A tyrosine, set in a helix between a valine and a glutamate, marks the site on this target, the ribonuclease P protein component from a Clostridiales bacterium. The binder is a nanobody. All structures and outcomes here come from computation, and none has been checked by experiment.

Target sequence: MLKTTQTLRWNYEFSRVYKRGKFATGRYLSVHCFKRSPSLKHNQTRIPIDIVRVGFTNGHGRRTAVARNRAKRLLRAAFSVYEPSVKKGYDIVFLMKATVDLPTYQEVEKELGRHLSKLDLLIDGE

Starting nanobody: QVQLQESGGGSVQAGGSLRLSCVASGSLLEFLKMDWYRQAPGKQRELVAGILGRYYAKYGDFVKGRFTISRDNAKNTVYLQMDSLKPEDTAVYYCAAADRKSPRSRLQYWGHGTQVTVSS

Structure prediction before any mutation:
């Protein structure tokens, strides 16, 4: 991961993204994003506005740890393709749906890119 | 330094097809974004098609399903398949790319263009 990318660590951070953020969804996965205010803190420490924070998770019902870990690896690998171009100042959660079998890497990368574009989370070239 | 070279342009009758190619001097894996733009005389350059990563493509509204962008990493080439061509598609077509490691995904590299002419 880039120096400007951090991981989300706490359940309340995921809940905030889900409750207060926007999302895009498709057949295999969803992306949720929350634009942080400059005043946002964790444990009295301000969260820098010049970073992006990300979380990788599964939908409810993916039964085995092996399958859950495979899903997270697919999301992380696909995210790495887009990471240099992702806008700063957001908390983003990537969720692999448990309602279908795990997709191929190609399917994950394509759908993740579509969601990031729809949510306007990618920096456009000038 | 990266170089992009377009080929496959030429003259075709309306309703015909052409396939444009763009070969990169470096590995395509270095680029997050590969785009085709076009410019007709007296008009501004406009997006025809773009591919993000390897699998997510998007198109300008005027394309209406007639064109397909694709990427062949083994041949280090991006293609634009153009079907059902119209006289309005007459333009110089340019390949452009953005470095994967650029923090802004800017189109940093441009080819010299290839002419497409569609006659009635």
């Amino acid at each position: 991961m880039l120096k400007t990318t951090q991981t989300l660590r706490w359940n309340y951070e995921f809940s905030r993204v889900y409750k207060r953020g926007k999302f895009a969804t498709g057949r295999y996965l969803s992306v949720h994003c929350f634009k942080r205010s400059p005043s946002l803190k964790h444990n009295q420490t301000r969260i820098p506005i010049d970073i992006v924070r990300v979380g990788f998770t599964n939908g409810h019902g993916r039964r085995t740890a092996v399958a859950r870990n495979r899903a997270k690896r697919l999301l992380r690998a696909a995210f790495s393709v887009y990471e240099p171009s992702v806008k700063k100042g957001y908390d983003i959660v990537f969720l692999m749906k448990a309602t279908v079998d795990l997709p191929t890497y190609q399917e994950v990368e394509k759908e993740l890119g579509r969601h990031l574009s729809k949510l306007d989370l990618l920096i456009d070239g000038e | 330094q990266v170089q992009l070279q377009e080929s496959g342009g030429g003259s075709v009758q309306a309703g015909g097809s052409l396939r444009l190619s763009c070969v990169a001097s470096g590995s395509l894996l270095e680029f997050l974004k590969m785009d085709w733009y076009r410019q007709a005389p007296g008009k501004q350059r406009e997006l025809v098609a773009g591919i993000l990563g390897r699998y997510y493509a998007k198109y300008g509204d005027f394309v209406k399903g007639r064109f397909t962008i694709s990427r062949d990493n083994a041949k280090n080439t991006v293609y634009l398949q153009m079907d059902s061509l119209k006289p309005e598609d007459t333009a110089v077509y340019y390949c452009a790319a953005a470095d994967r490691k650029s923090p802004r995904s800017r189109l940093q590299y441009w080819g010299h263009g290839t002419q497409v002419t569609v006659s009635s």

Numbering runs sequentially along each chain, with no antibody scheme. Every mutation is in the nanobody, and each step is compared with the incumbent, the best design so far.

## Step 1: CDR2 position 56

What does Y56→E do to binding?

Prediction: A loss. The binder's Y56 lies against target G113, R114 and S117, and with glutamate the model finds no reliable pose. The nearby arginine might seem to invite an acid, but a ring probably covers this stretch of helix better.

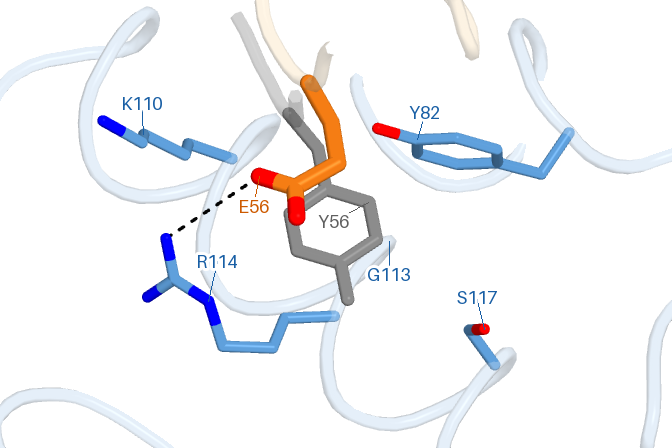
Y56→E beside target G113, R114 and S117, with the old side chain gray, the new one orange and target residues blue. In every panel, a dashed line is a polar contact in that particular model; the text follows the consensus of the predictions, so the two can differ.

## Step 2: Positions 54 and 101

How does the nanobody fare with R54→P in CDR2 and K101→S in CDR3?

Prediction: A large loss, with no dependable pose. The backbone of binder R54 hydrogen-bonds to target E109, while binder K101 has no steady partner. Proline lacks an amide hydrogen and constrains the loop, making it the likelier cause, though the mutations are not separated.

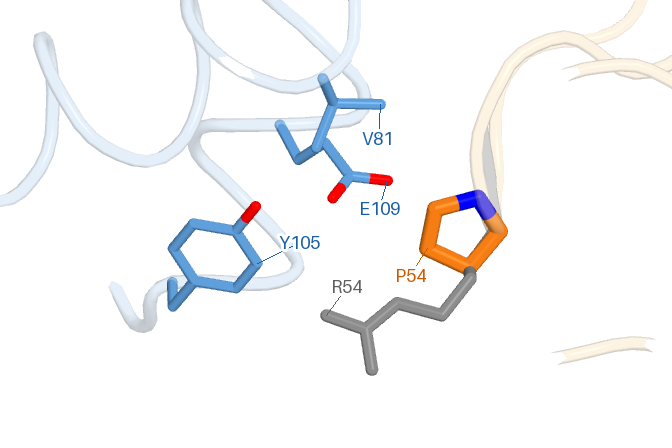
R54→P near target V81, Y105 and E109.

## Step 3: A histidine at 56

What about Y56→H, which keeps an aromatic ring?

Prediction: It is predicted to weaken binding, and the placement becomes uncertain. Histidine is smaller and more polar than tyrosine, and may not reproduce its fit against target G113, R114 and S117.

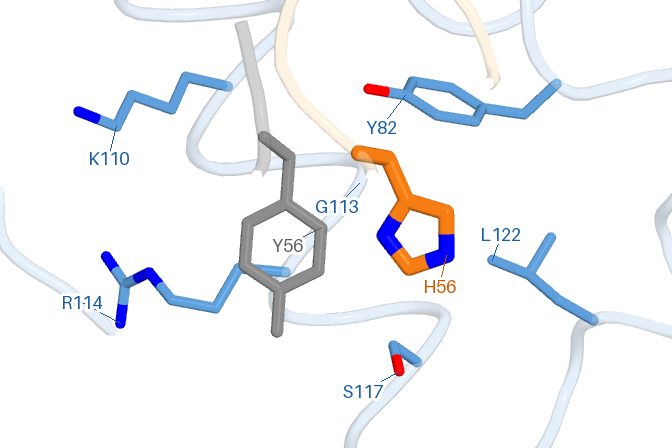
Y56→H beside target G113, R114 and S117.

## Step 4: Positions 52 and 100

What follows from L52→I in CDR2 together with R100→Y in CDR3?

Prediction: A large loss. In the incumbent, binder L52 rests on target Y82, and binder R100 only grazes target V81 and P84. The variant has no trustworthy pose, and this step alone cannot show which mutation is responsible.

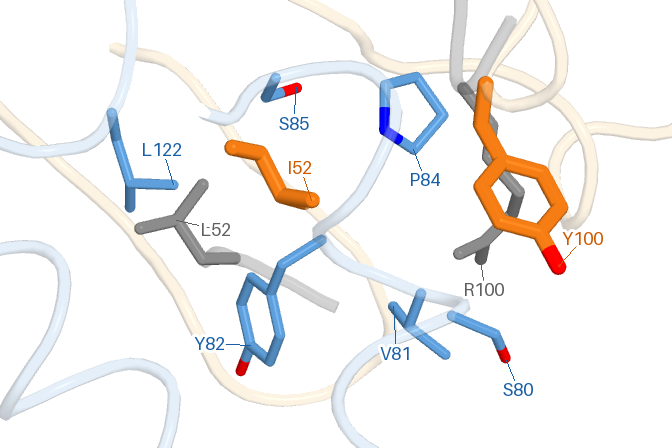
L52→I and R100→Y near target V81, Y82 and P84.

## Step 5: Position 100

What does R100→Y do by itself?

Prediction: Binding is predicted to weaken greatly, again without a clear pose. This mutation could therefore account for the previous result. The arginine's faint contact with target V81 and P84 does not explain so large an effect.

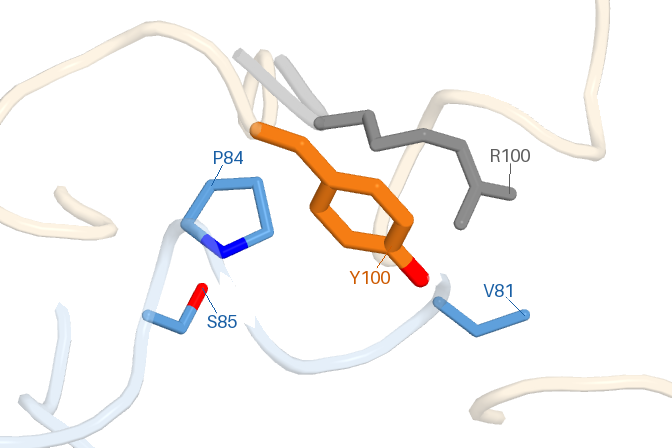
R100→Y, laid onto the earlier design's pose, near target V81, P84 and S85.

## Step 6: Positions 32 and 104

How do L32→T in CDR1 and R104→Y in CDR3 change things?

Prediction: A gain, and both mutations enter the incumbent. Binder T32 touches target V81, as leucine did. Binder Y104 keeps the arginine's contact with target I123, adds target K88, and forms a backbone-to-backbone hydrogen bond with target P84. A neutral ring plausibly suits a lysine neighbor better than another positive charge does, though neither mutation is tested alone.

Elsewhere, binder Y56 shifts from target G113 and R114 toward L122. Binder K33 and L107 gain hydrogen bonds to the backbone of target G125 and E126 respectively, while binder R106 loses its salt bridge to E126.

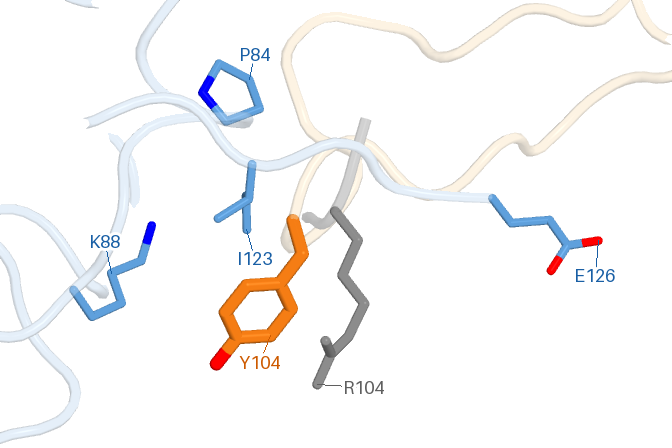
R104→Y among target P84, K88, I123 and E126.

## Step 7: Position 100 with T32 and Y104

What does R100→Y do in this background?

Prediction: A large loss. Binder R100 now hydrogen-bonds to target S80, and replacing it leaves no convincing pose. Losing that bond may contribute, but the same mutation also fares badly in the starting design, which lacks it.

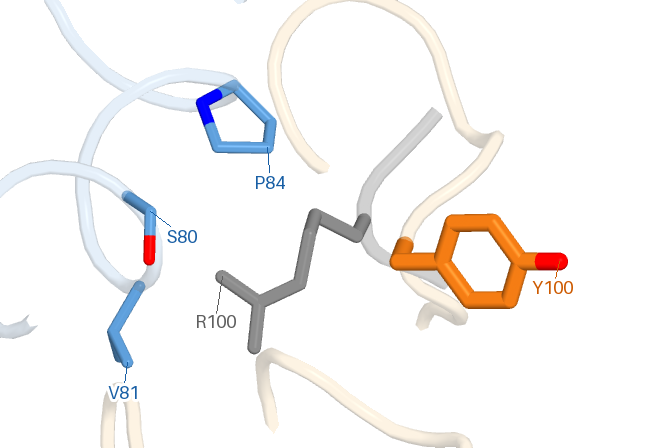
R100→Y near target S80, V81 and P84.

## Step 8: CDR3 positions 105 and 107

What is the effect of S105→P with L107→S?

Prediction: The pair is predicted to weaken binding sharply. Binder S105 hydrogen-bonds to target P84 and S85, whereas proline, with neither hydroxyl nor amide hydrogen, merely leans on target S85 and I123. Binder S107 gives up leucine's hold on target E126, and binder Y104 loses target P84 and I123. New contacts from CDR1 and CDR2 apparently cannot compensate.

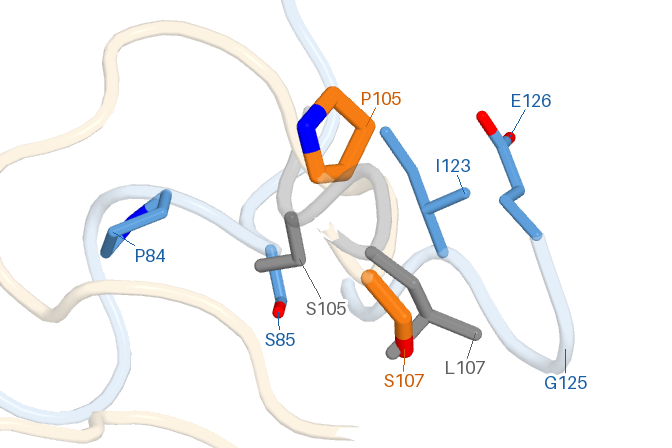
S105→P and L107→S near target P84, S85, I123 and E126.

## Step 9: CDR2 position 55

How is Y55→E received?

Prediction: As a large loss, with the pose left unresolved. Binder Y55 lies across target Q106, E109 and K110. Glutamate removes that broad ring and would bring a negative charge near target E109, which may outweigh any attraction to the lysine.

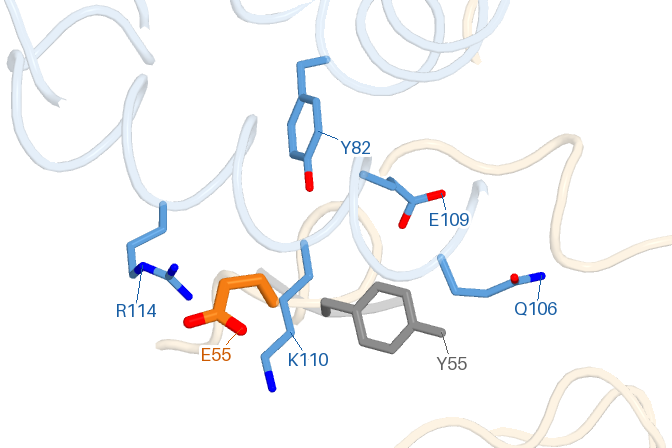
Y55→E beside target Q106, E109 and K110.

## Step 10: Positions 56 and 104

What happens with Y56→K and Y104→L?

Prediction: A large loss, and no settled pose. Binder Y56 hydrogen-bonds to target S117 and touches target L122, while binder Y104 covers target K88 and I123. Neither replacement offers a flat ring or a hydroxyl, but their shares of the loss are unknown.

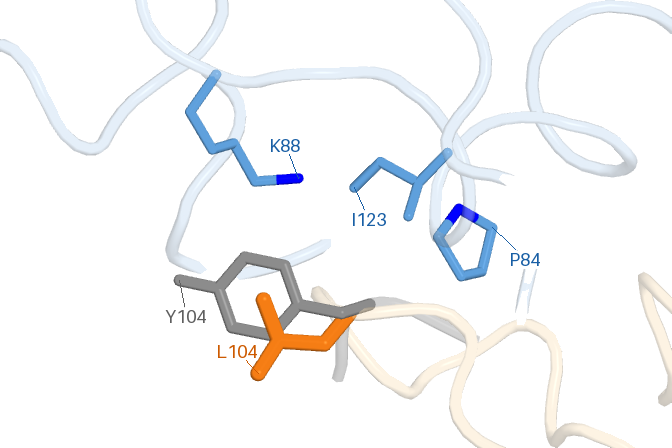
Y104→L near target P84, K88 and I123.

## Step 11: Aromatics at 105 and 107

Where do S105→Y and L107→F lead?

Prediction: To a large loss. Binder Y105 reaches target S85, I123, D124 and G125, but serine's hydrogen bonds to target P84 and S85 vanish. Binder F107 touches target G125 instead of E126, and binder Y104 loses its bond to target P84. Broader packing seems a poor trade for these hydrogen bonds.

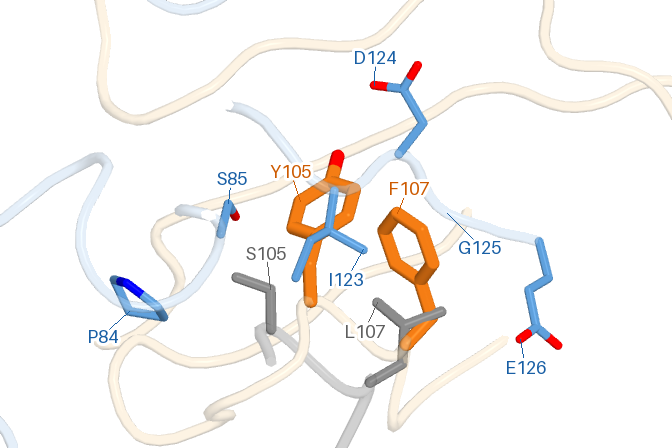
S105→Y and L107→F near target P84, S85 and I123 through E126.

## Step 12: CDR2 position 52

What does L52→I do on its own?

Prediction: It is predicted to strengthen binding, and I52 joins the incumbent. Leucine touches target Y82, while isoleucine, which branches closer to the backbone, also reaches target V81. A snugger hydrophobic fit is the likely reason. The gain comes even though binder K33 loses its bond to target G125 and binder L107 lets go of target E126.

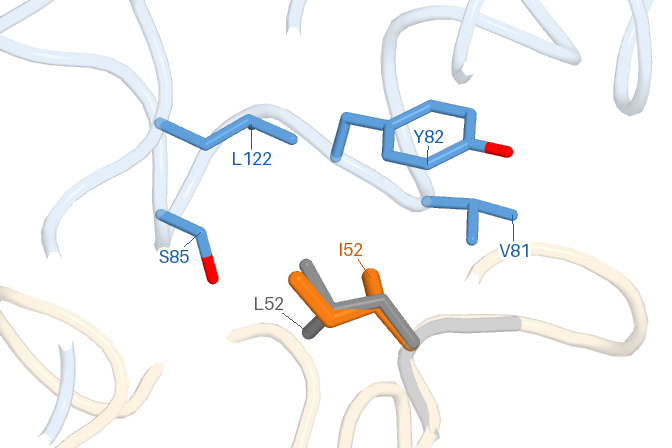
L52→I beside target V81 and Y82.

## Step 13: Positions 54 and 104

How does R54→P fare alongside Y104→R?

Prediction: A large loss, with no credible placement. Proline threatens the binder's backbone bond to target E109, and arginine would return a positive charge to the neighborhood of target K88. Either or both could be responsible.

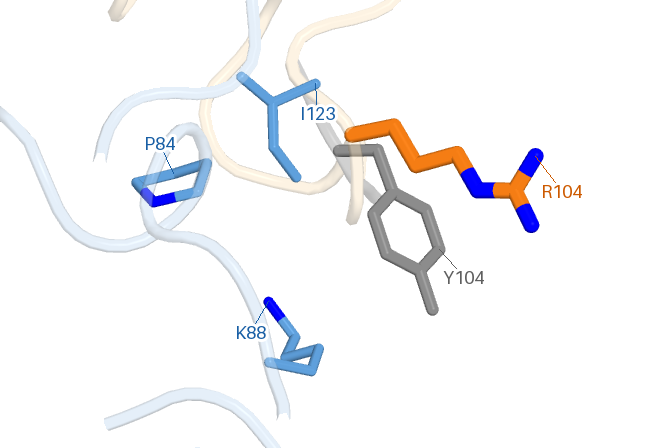
Y104→R near target P84, K88 and I123.

## Step 14: An arginine at 56

What comes of Y56→R?

Prediction: A loss. Binder R56 keeps the contact with target Y82 and the hydrogen bond to target S117, but leaves target L122 for G113 and R114. Binder K58 also comes to touch target D124. Less hydrophobic packing, with like charges brought together, may explain the result.

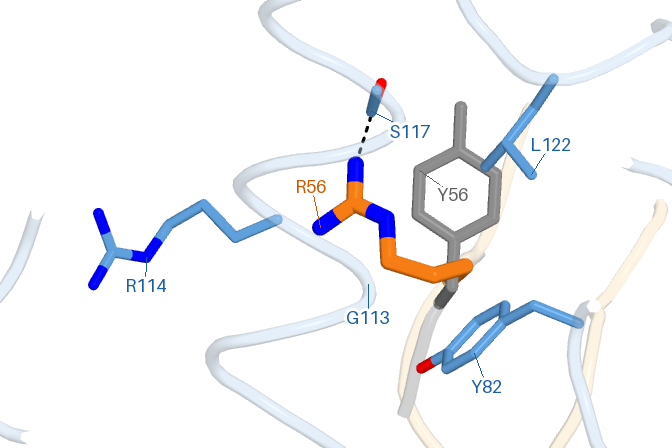
Y56→R among target Y82, G113, R114, S117 and L122.

## Step 15: CDR3 positions 99 and 100

What do D99→N and R100→E do together?

Prediction: They are predicted to weaken binding greatly. Binder R100 hydrogen-bonds to the side chain and backbone of target S80, whereas glutamate only brushes target L2, S80 and P84. Position 99 loses just a faint contact with target P84, so the charge reversal is the more plausible cause, though it is not isolated.

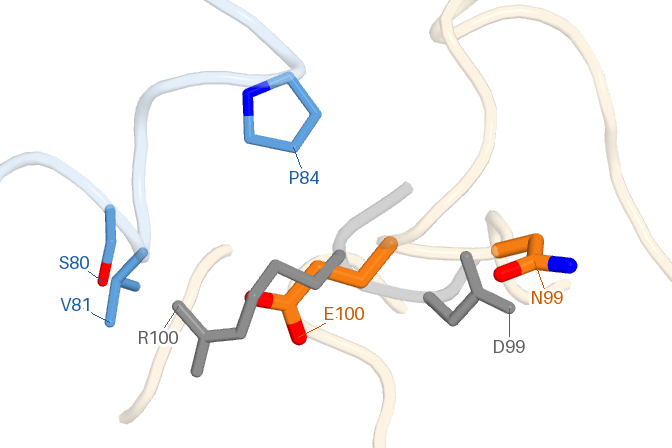
R100→E and D99→N near target S80, V81 and P84.

## Step 16: A threonine at 52

How does I52→T compare with the incumbent?

Prediction: A loss. Threonine still touches target Y82 but no longer reaches V81. It branches as isoleucine does, so this patch appears to need hydrophobic bulk as well as shape.

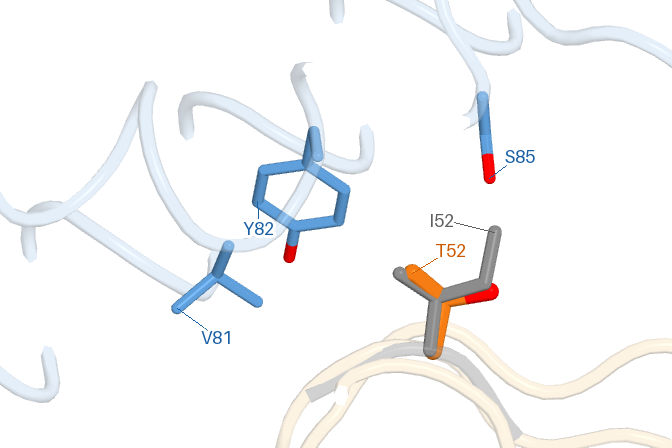
I52→T beside target V81 and Y82.

## Step 17: Positions 54 and 100

What results from R54→G combined with R100→Y?

Prediction: A gain, and both mutations are carried forward. Binder G54 keeps the backbone bond to target E109, which evidently needs no side chain. Binder Y100 trades arginine's bonds to target S80 for hydrogen bonds to target E83 and the backbone of L2, and nestles against target L2, S80, E83 and P84.

Every earlier variant with R100→Y is a large predicted loss, so context matters. Glycine's flexibility may let the nanobody settle differently, but this is also the first time Y100 meets I52, T32 and Y104 together. Neither mutation can take the credit alone.

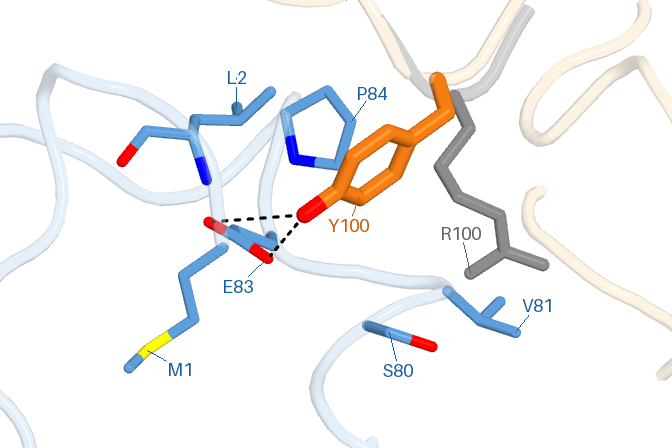
R100→Y among target L2, S80, E83 and P84.

## Step 18: CDR3 positions 99 and 101

What is the effect of D99→S with K101→S?

Prediction: A large loss. Binder D99 has no steady target contact, binder K101 only skims target L2, and neither serine finds a lasting partner. Yet binder Y100, between them, loses both its packing and its hydrogen bond with target L2. The charged neighbors may help shape the loop that presents this tyrosine.

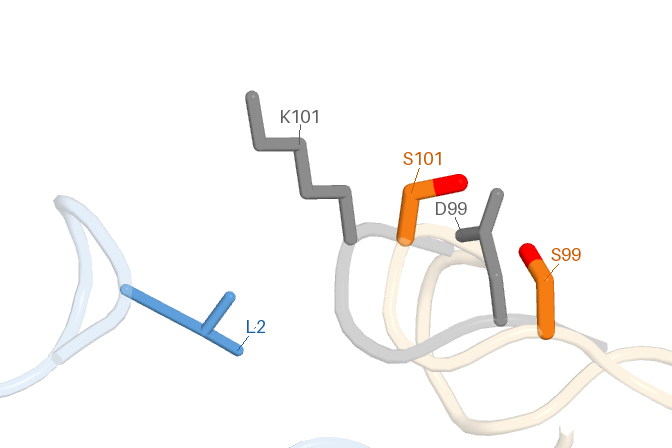
K101→S and D99→S near target L2.

## What this target wants

The best design overall comes from step 17 and carries L32→T, L52→I, R54→G, R100→Y and R104→Y. It shows a large predicted gain over the start, with a confidently modelled interface.

Final nanobody: QVQLQESGGGSVQAGGSLRLSCVASGSLLEFTKMDWYRQAPGKQRELVAGIIGGYYAKYGDFVKGRFTISRDNAKNTVYLQMDSLKPEDTAVYYCAAADYKSPYSRLQYWGHGTQVTVSS

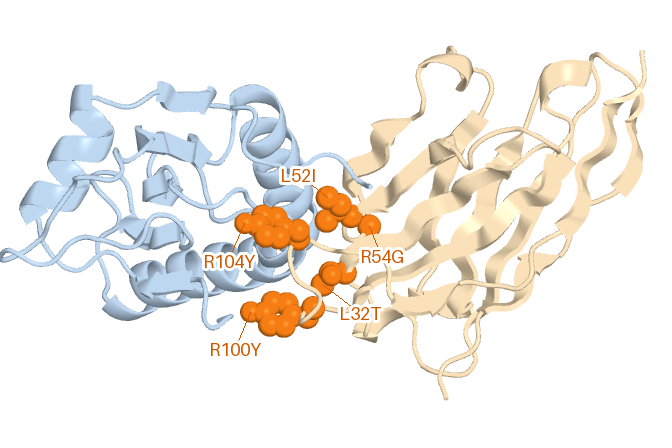
The final complex, with the target pale blue, the binder pale orange and side chains that differ from the start as orange spheres.

Around target V81 and Y82, the predictions favor isoleucine at binder position 52 over leucine or threonine, with binder T32 also touching V81. They favor tyrosines at binder 55, across target Q106, E109 and K110, and at binder 56, against target Y82, S117 and L122. Binder 54 supplies a backbone bond to target E109, for which glycine suffices, and binder K58 forms a salt bridge with target D124.

In CDR3, the favored design has tyrosine at 104 against target K88 and I123, and a small serine at 105 that hydrogen-bonds to target P84 and S85. Tyrosine at binder 100, reaching target L2 and E83, is favored only alongside the other final mutations.

The predictions argue against glutamate at binder 55 and against glutamate, histidine or arginine at 56. On the evidence of paired mutations, they also discourage proline at 54, proline or tyrosine at 105, glutamate at 100, removing Y104, and replacing D99 and K101 together, however little those two touch the target.